# Antibody Fv designs against GspK

Target, general secretion pathway protein GspK from Ramlibacter (possibly a single domain): MKIEVIGHVQNSSIPAGFPVCTELTPSNVGNMSARILAVMSATPQASSSDIRSLIAARFEKRYENLEDFAGKLQFLVGTGHLQEEEGMFAVTEKGASLVTWINSARPQMLERSTSANAGDVPH

Starting Fv: VH: EVQLEESGGGLVTPGGSLRLSCAASGYTFSSSAMSWVRQTPEKRLEWVAFIERNGSITSYPDTVKGRFTISRDDAKNTLYLQMSSLQSEDTAMYYCTRDHSVNKIYWGRGTTLTVSS VL: QAVVTQESALTTSPGETVTLTCRSSTGEPFWHISVNWVQEKPDHLFTGLIGATDIRNAGVPVRFSGSLIGGKAALTITGAQTEDEAIYFCALWHNFKYVFGGGTKLTVL

Here is the predicted structure of the unmutated complex.
């Protein structure tokens, strides 16, 4: 638990899908998170499958690994950018503000053509 | 079946106040965001208020901000619109909506507000 | 502020295909994925037809479909019926706000 206490606390206190970023910003947010928040800023509520369908329609990007996608949704709930109740997601003011910030600072993240071979990392 | 029933409309003089109610049934009321939308005599639809689940977010267009307040009582399955400083341009049919998901937005039957001297 | 533009009126005949359009003036990059189509029939009866641009509401006849055409959202009625005579509104939800178009009066003769 010693050296591993810092690493273990980081590893055990923060699940593998929950990186220790203090805040999401346009410079550290990943493409999957940005796309999720963008479509959620445009609909009052949506299920996970609806969100995937909206992303496919808007960004021509299909997220077929359902476990990875579910993990990203829970990550965004954990950071306070989404809220979830009974399988229905909705954007929070924090999430909507981040989308507005992304659109101002890095609008290419929200463009259909920029999503081609770009990696979805780190958040 | 989702049912939304607005009430509380009527005739009010300019500067007056009125509270509209929307009784909801046929779904878990706390599971959805809700809105108030009005249709003017010219048949234009205008959004007037939005409220998130648990009341966590409220929003209004500039035309009514500061005069209208949306609220919800999840224990009574009821949505409210408190209106003050009413003006003639607030004359409309007022509808509540359940804003549940991408293809499941439901409308009530409306209640009439007339602001006239 | 965002302006949503629709045709003010269109006329069609029973059995014809008609397309109504909806265009937003806002710079929002994803406005067209959030389009809702609503039908108003006499006695103030509002019925949601389409959500998220192309997702038909339950119970809505399959002759109603939503799509994107040339940077506009479109509602297409394939094989119009006389009971489809109504006013059709498009609506956008973005960041806790709605914006409605002016509505299209569809006449079926």
């Amino acid at each position: 638990m010693k050296i591993e206490v810092i690493g273990h606390v980081q590893n055990s206190s923060i699940p593998a899908g929950f990186p220790v970023c203090t805040e999401l910003t346009p410079s550290n947010v990943g493409n999957m998170s940005a796309r999720i928040l963008a479509v959620m800023s445009a609909t009052p509520q949506a299920s996970s499958s609806d969100i995937r369908s909206l992303i496919a329609a808007r960004f021509e990007k299909r997220y077929e690994n359902l476990e990875d996608f579910a993990g990203k949704l829970q990550f965004l709930v954990g950071t306070g950018h989404l809220q979830e109740e009974e399988g229905m997601f909705a954007v929070t003011e924090k999430g909507a503000s981040l989308v507005t910030w992304i659109n101002s600072a890095r609008p290419q993240m929200l463009e259909r053509s920029t999503s081609a071979n770009a990696g979805d990392v780190p958040h | 079946e989702v049912q939304l029933e607005e009430s509380g409309g009527g005739l009010v003089t300019p500067g007056g106040s009125l509270r509209l109610s929307c009784a909801a049934s046929g779904y878990t009321f706390s599971s959805s965001a809700m809105s108030w939308v009005r249709q003017t005599p010219e048949k234009r639809l205008e959004w007037v208020a939005f409220i998130e689940r648990n009341g966590s977010i409220t929003s209004y267009p500039d035309t009514v901000k500061g005069r209208f307040t949306i609220s919800r009582d999840d224990a009574k399955n009821t949505l409210y619109l408190q209106m003050s400083s009413l003006q003639s341009e607030d004359t409309a049919m007022y509808y509540c909506t359940r804003d549940h998901s991408v293809n499941k937005i439901y409308w009530g039957r409306g209640t009439t507000l007339t602001v006239s001297s | 502020q965002a302006v949503v533009t629709q045709e003010s009126a269109l006329t069609t005949s029973p059995g014809e295909t008609v397309t109504l359009t909806c265009r937003s003036s806002t710079g929002e990059p994803f406005w067209h994925i959030s389009v809702n189509w609503v039908q108003e029939k006499p006695d103030h009866l509002f019925t949601g037809l389409i959500g998220a641009t192309d997702i038909r509401n339950a119970g809505v006849p399959v002759r109603f479909s939503g799509s994107l055409i040339g940077g506009k959202a479109a509602l297409t009625i394939t094989g119009a019926q006389t009971e489809d005579e109504a006013i059709y509104f498009c609506a956008l939800w973005h960041n806790f706000k709605y914006v409605f178009g002016g509505g299209t009066k569809l006449t079926v003769l």

Structures and effects on binding were all computed, not measured. Heavy- and light-chain residues carry the prefixes H: and L:, and unprefixed residues belong to the target. Numbering is sequential along each chain, not by an antibody scheme.

## The site

The site centred on a helix ending at Ser41 and Ala42 and the following loop, Thr43 to Ser47. Nearby lay strand residues between Gln83 and Val91 and helices bearing Asp50 to Arg58 and Glu93 to Asn103. Initially, the heavy chain faced mainly the loop and strands, and the light chain the helices.

## Around CDR-H2 and CDR-L1

With H:E52T and L:F30V, the predicted hold on the target was far looser than the starting design's. H:Glu52 had only grazed Pro44, Gln83, Ala90 and Val91, while L:Phe30 had rested against Ala38, Val99 and Leu110. The variant could not be placed reliably, but valine may have been too small for that hydrophobic patch.

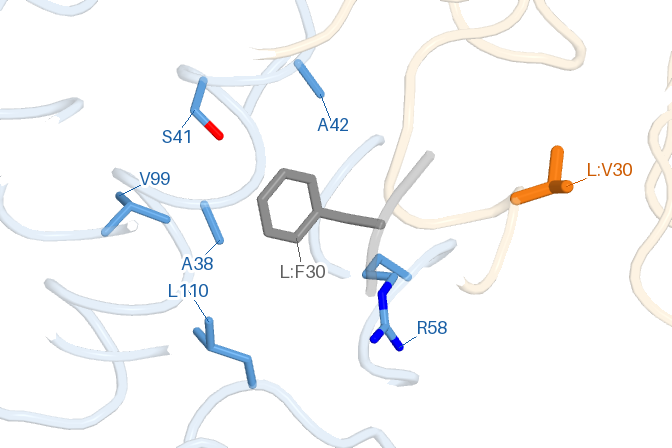
L:F30V laid onto the earlier pose near Ala38, Val99 and Leu110, with the old side chain gray, the new one orange and target residues blue. The close-ups each come from a single predicted structure, whose polar contacts are dashed; the text counts only contacts that most of the models share.

The design with H:S30K and H:R53K was a much weaker predicted hit than the start. H:Ser30 had brushed Glu85, and H:Arg53 had hydrogen-bonded to the Met88 backbone. No dependable pose emerged. Lysine keeps arginine's charge but lacks its broad hydrogen-bonding group, which may have mattered.

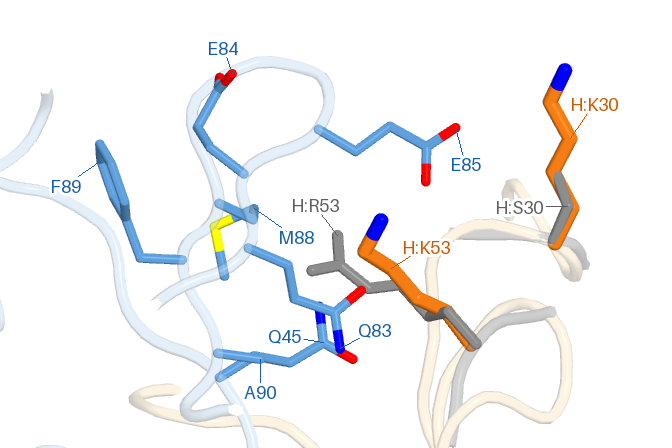
H:R53K and H:S30K laid onto the earlier pose near Glu85 and Met88.

For H:E52W with L:P29Q, modelling gave severely impaired binding. H:Trp52 hydrogen-bonded to Gln45 and pressed against Gln83, Phe89 and Ala90. L:Gln29 kept proline's backbone bond to Arg58 but traded packing against Asn103 and Leu110 for a hydrogen bond to Asn103. Elsewhere, H:Ala33 lost its backbone bond to Gln45, and H:Arg53 left Met88 for a salt bridge with Glu86. The bulky indole may have displaced contacts worth more than those it added.

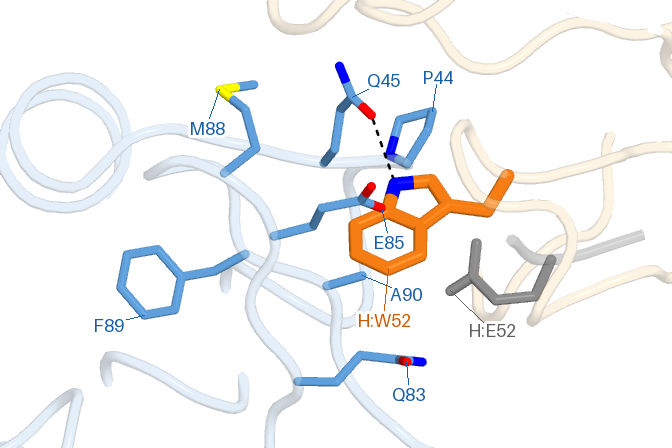
H:E52W beside Gln45, Gln83, Phe89 and Ala90.

## The light chain and the target helices

L:F30D with L:W93T was a large predicted loss for binding. L:Trp93 had covered Ser41 through Pro44, and aspartate put a charge where L:Phe30 had met hydrophobic residues. With no trustworthy pose, the loss of aromatic surface was only a likely explanation.

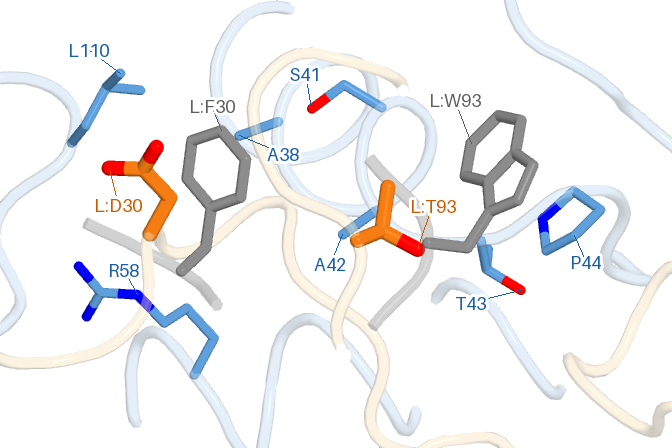
L:F30D and L:W93T laid onto the earlier pose near Ala38, Ser41 to Pro44 and Leu110.

L:H94D with L:N95H counted as a predicted loser against the start. L:His95 kept asparagine's backbone bond with Ser41 and added hydrogen bonds to Thr100 and the Ala96 backbone. However, L:Asp94 hardly reached Ser41, whereas histidine had lain against both Ser41 and Ala42, and L:Trp93 also lost Ser41. Poorer cover of this helix end perhaps outweighed the new bonds.

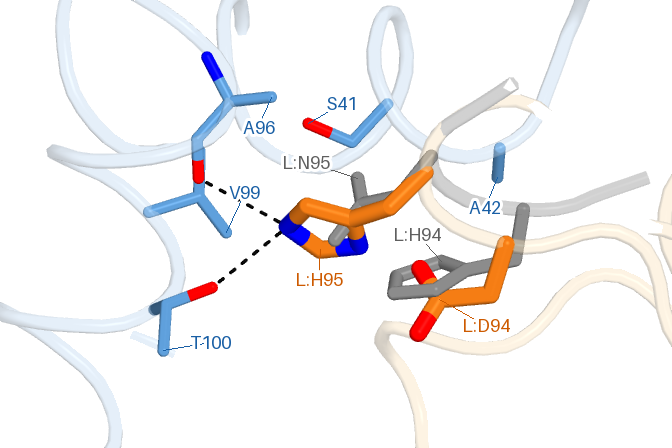
L:N95H and L:H94D near Ser41, Ala42, Ala96 and Thr100.

H:E52Y with L:I33D gave a far looser predicted grip than the start. L:Ile33 had nestled against Val39, Ala42 and Arg58. The complex could not be modelled with confidence, so crowding by tyrosine and burial of the aspartate both remained possible causes.

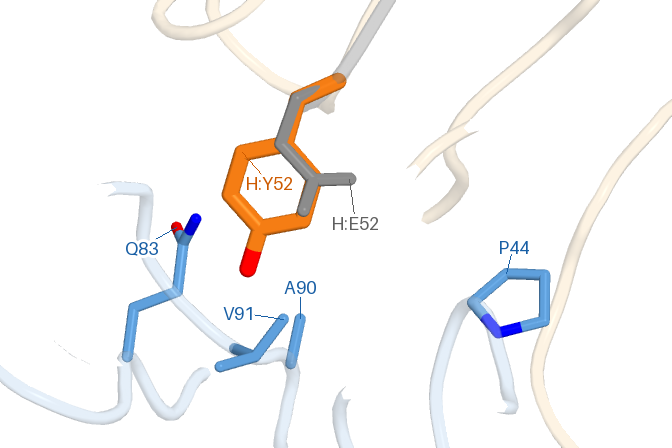
H:E52Y laid onto the earlier pose near Pro44, Gln83, Ala90 and Val91.

The design with L:I33V and L:N95Q was a stronger predicted hit and replaced the start as the best design so far. L:Gln95 retained the backbone bond with Ser41, lay against Ser41 and Ala96, and added hydrogen bonds to Ser41, Thr100 and the Ala96 backbone. L:Val33 only skimmed Ala42 and Arg58, so the longer amide bridging the helices seemed the likelier source of the gain.

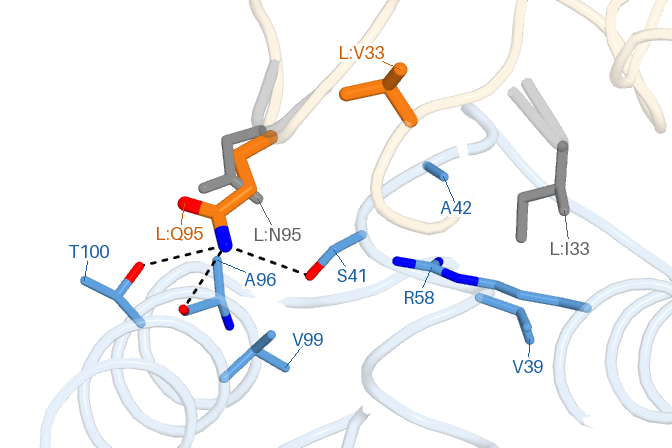
L:N95Q and L:I33V among Ser41, Ala42, Arg58, Ala96 and Thr100.

Adding H:S32F and L:S34K sharply impaired modelled binding. H:Ser32 had sat at the edge of Gln45, and L:Ser34 against Ala42. No reliable pose was found, possibly because these spots lacked room for large side chains.

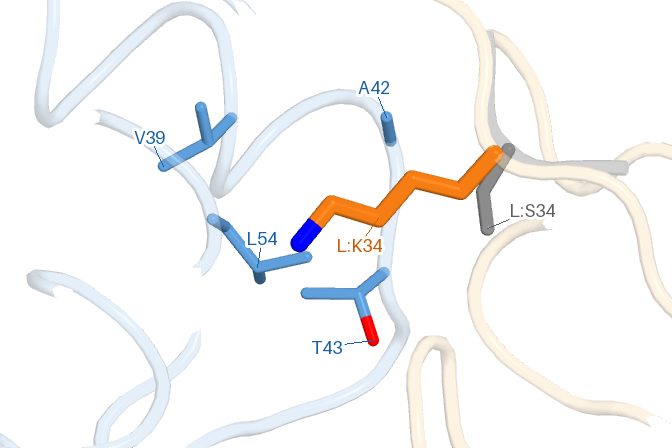
L:S34K laid onto the earlier pose near Val39, Ala42, Thr43 and Leu54.

## The heavy chain and the Gln45 loop

H:S31G with H:S32W was a large predicted loss relative to the best design so far. H:Ser31 had made a backbone hydrogen bond to Gln45. Glycine could make that bond too, but it would loosen the loop, and tryptophan again put bulk at H:32. The pose was too uncertain to confirm either effect.

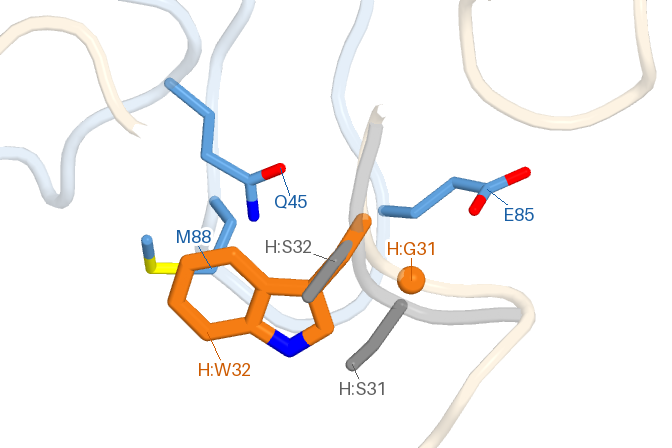
H:S31G and H:S32W laid onto the earlier pose near Gln45, Glu85 and Met88.

H:H100Y with H:V102I was a predicted winner, and both were carried forward. Histidine had only grazed Gln45 and Met88 in the preceding model, whereas H:Tyr100 made a backbone bond to Gln45 and leaned on Met88. H:Ile102 lacked valine's backbone bond with Gln45 here, but extended its contact from Asp50 to Thr43 and Leu54. The larger side chains plausibly filled the space flanking the loop better.

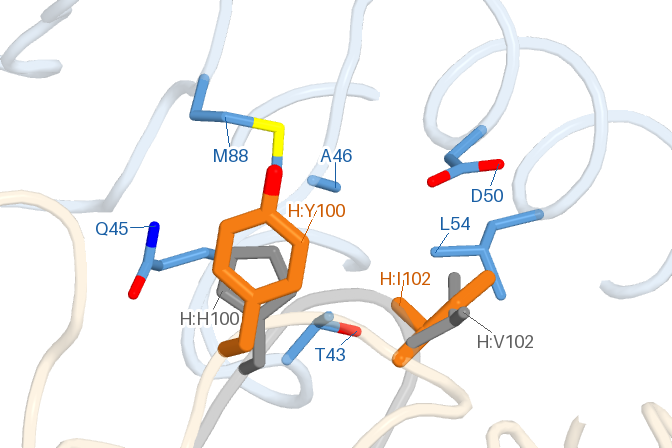
H:V102I and H:H100Y near Thr43, Gln45, Asp50, Leu54 and Met88.

With H:S56G and H:Y100V, the computed hold was far looser than that of the best design so far. Neither new residue kept a stable contact, so the H:Ser56 hydrogen bond to Gln83 vanished along with the tyrosine's contacts. L:Gln95 also lost a bond to Ser41, suggesting that the disturbance spread across the interface.

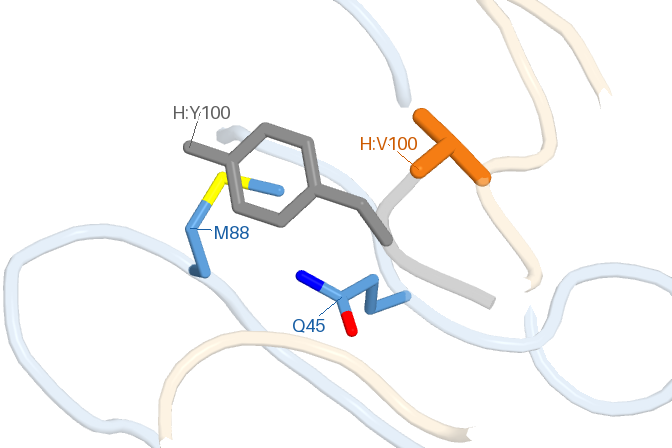
H:Y100V near Gln45 and Met88.

## CDR-L3 and the heavy-chain loops

The design with L:W93Y and L:H94Y was a stronger predicted hit and became the best design so far. L:Tyr93 covered Ala42 to Pro44 but gave up tryptophan's contact with Ser41, while L:Tyr94 met Ser41 as histidine had. Hydrogen bonds from L:Gln95 to Thr100 and from the L:Trp31 backbone to Arg58 disappeared. The contacts did not explain the gain.

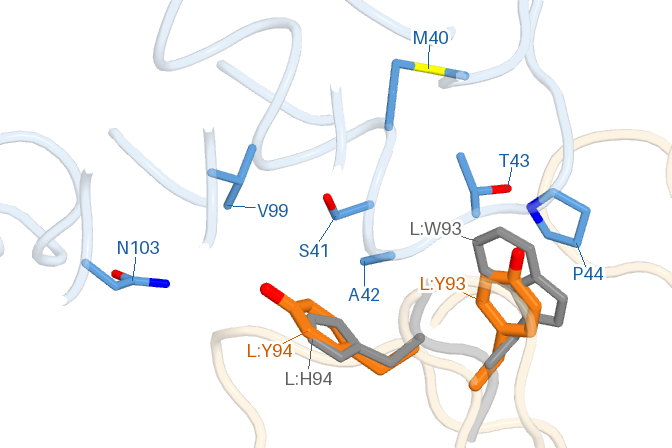
L:W93Y and L:H94Y along Ser41 to Pro44.

For H:R53K with L:Y93L, the model indicated greatly impaired binding. The substitutions removed the arginine that bonded to Met88 and the ring over Ala42 to Pro44, and no credible pose remained. Each echoed an earlier loss, though neither was tested alone.

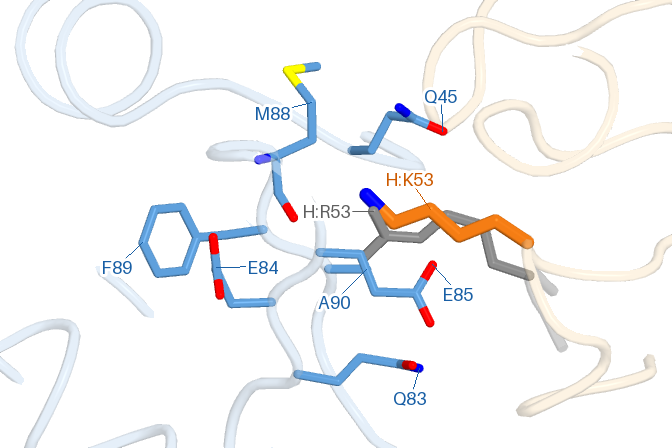
H:R53K laid onto the earlier pose near Glu85 and Met88.

H:I102V with L:Q95V was a predicted loss against the best design so far. H:Val102 matched isoleucine's contacts in the latest model, a backbone bond with Gln45 and packing against Asp50. L:Val95 kept the backbone bond with Ser41 and still touched Ser41 and Ala96, but could not make glutamine's side-chain hydrogen bonds to them. Their absence probably explained the decline.

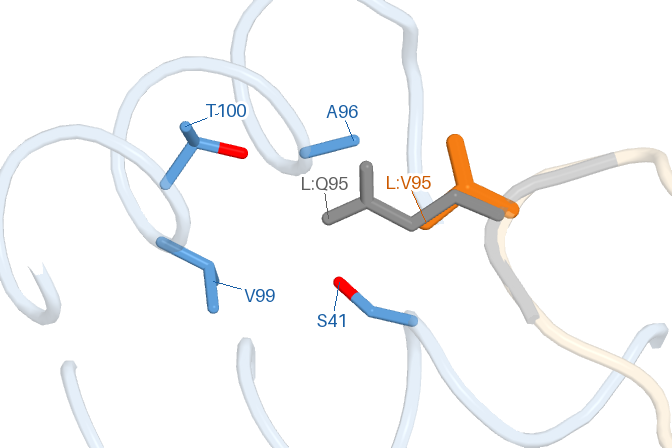
L:Q95V near Ser41 and Ala96.

## The interface as a whole

The best design overall carried H:H100Y, H:V102I, L:I33V, L:W93Y, L:H94Y and L:N95Q. Its interface was confidently modelled, and its predicted binding was far better than the start's.

Final Fv: VH: EVQLEESGGGLVTPGGSLRLSCAASGYTFSSSAMSWVRQTPEKRLEWVAFIERNGSITSYPDTVKGRFTISRDDAKNTLYLQMSSLQSEDTAMYYCTRDYSINKIYWGRGTTLTVSS VL: QAVVTQESALTTSPGETVTLTCRSSTGEPFWHVSVNWVQEKPDHLFTGLIGATDIRNAGVPVRFSGSLIGGKAALTITGAQTEDEAIYFCALYYQFKYVFGGGTKLTVL

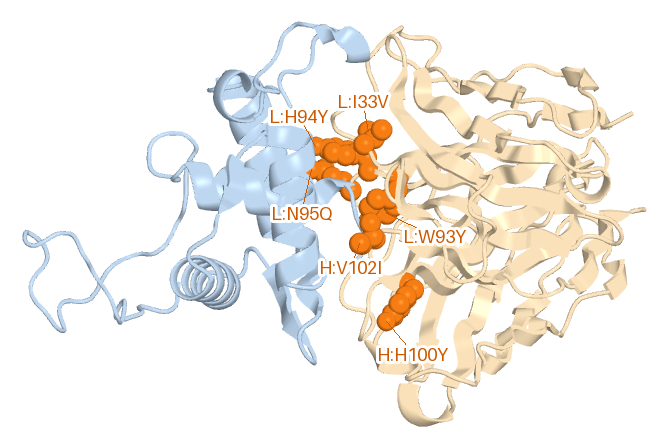
The final complex, with the target pale blue, the binder pale orange and side chains that differ from the start as orange spheres.

Substitutions always came in pairs, so single-position preferences remained inferences. The predictions favored enclosing Ser41 to Gln45 between CDR-L3 and CDR-H3. On the light chain, that meant tyrosines at L:93 and L:94 and a long polar amide at L:95, bonding to Ser41 and Ala96, with L:Phe96 against Val91, Glu93 and Ala96.

On the heavy chain, they favored backbone bonds to Gln45 from H:31 and H:102, arginine at H:53 for the Met88 backbone, and serine at H:56 for Gln83. Tyrosine at H:100 with isoleucine at H:102 was also preferred, although the tyrosine's contacts did not persist in the final model.

The predictions argued against bulky residues at H:32 and L:34, aspartate at L:33 or L:94, and losing the aromatic ring at L:30 or L:93. Every design that replaced H:Glu52 also fared much worse in the models, despite that residue's light contact with the target.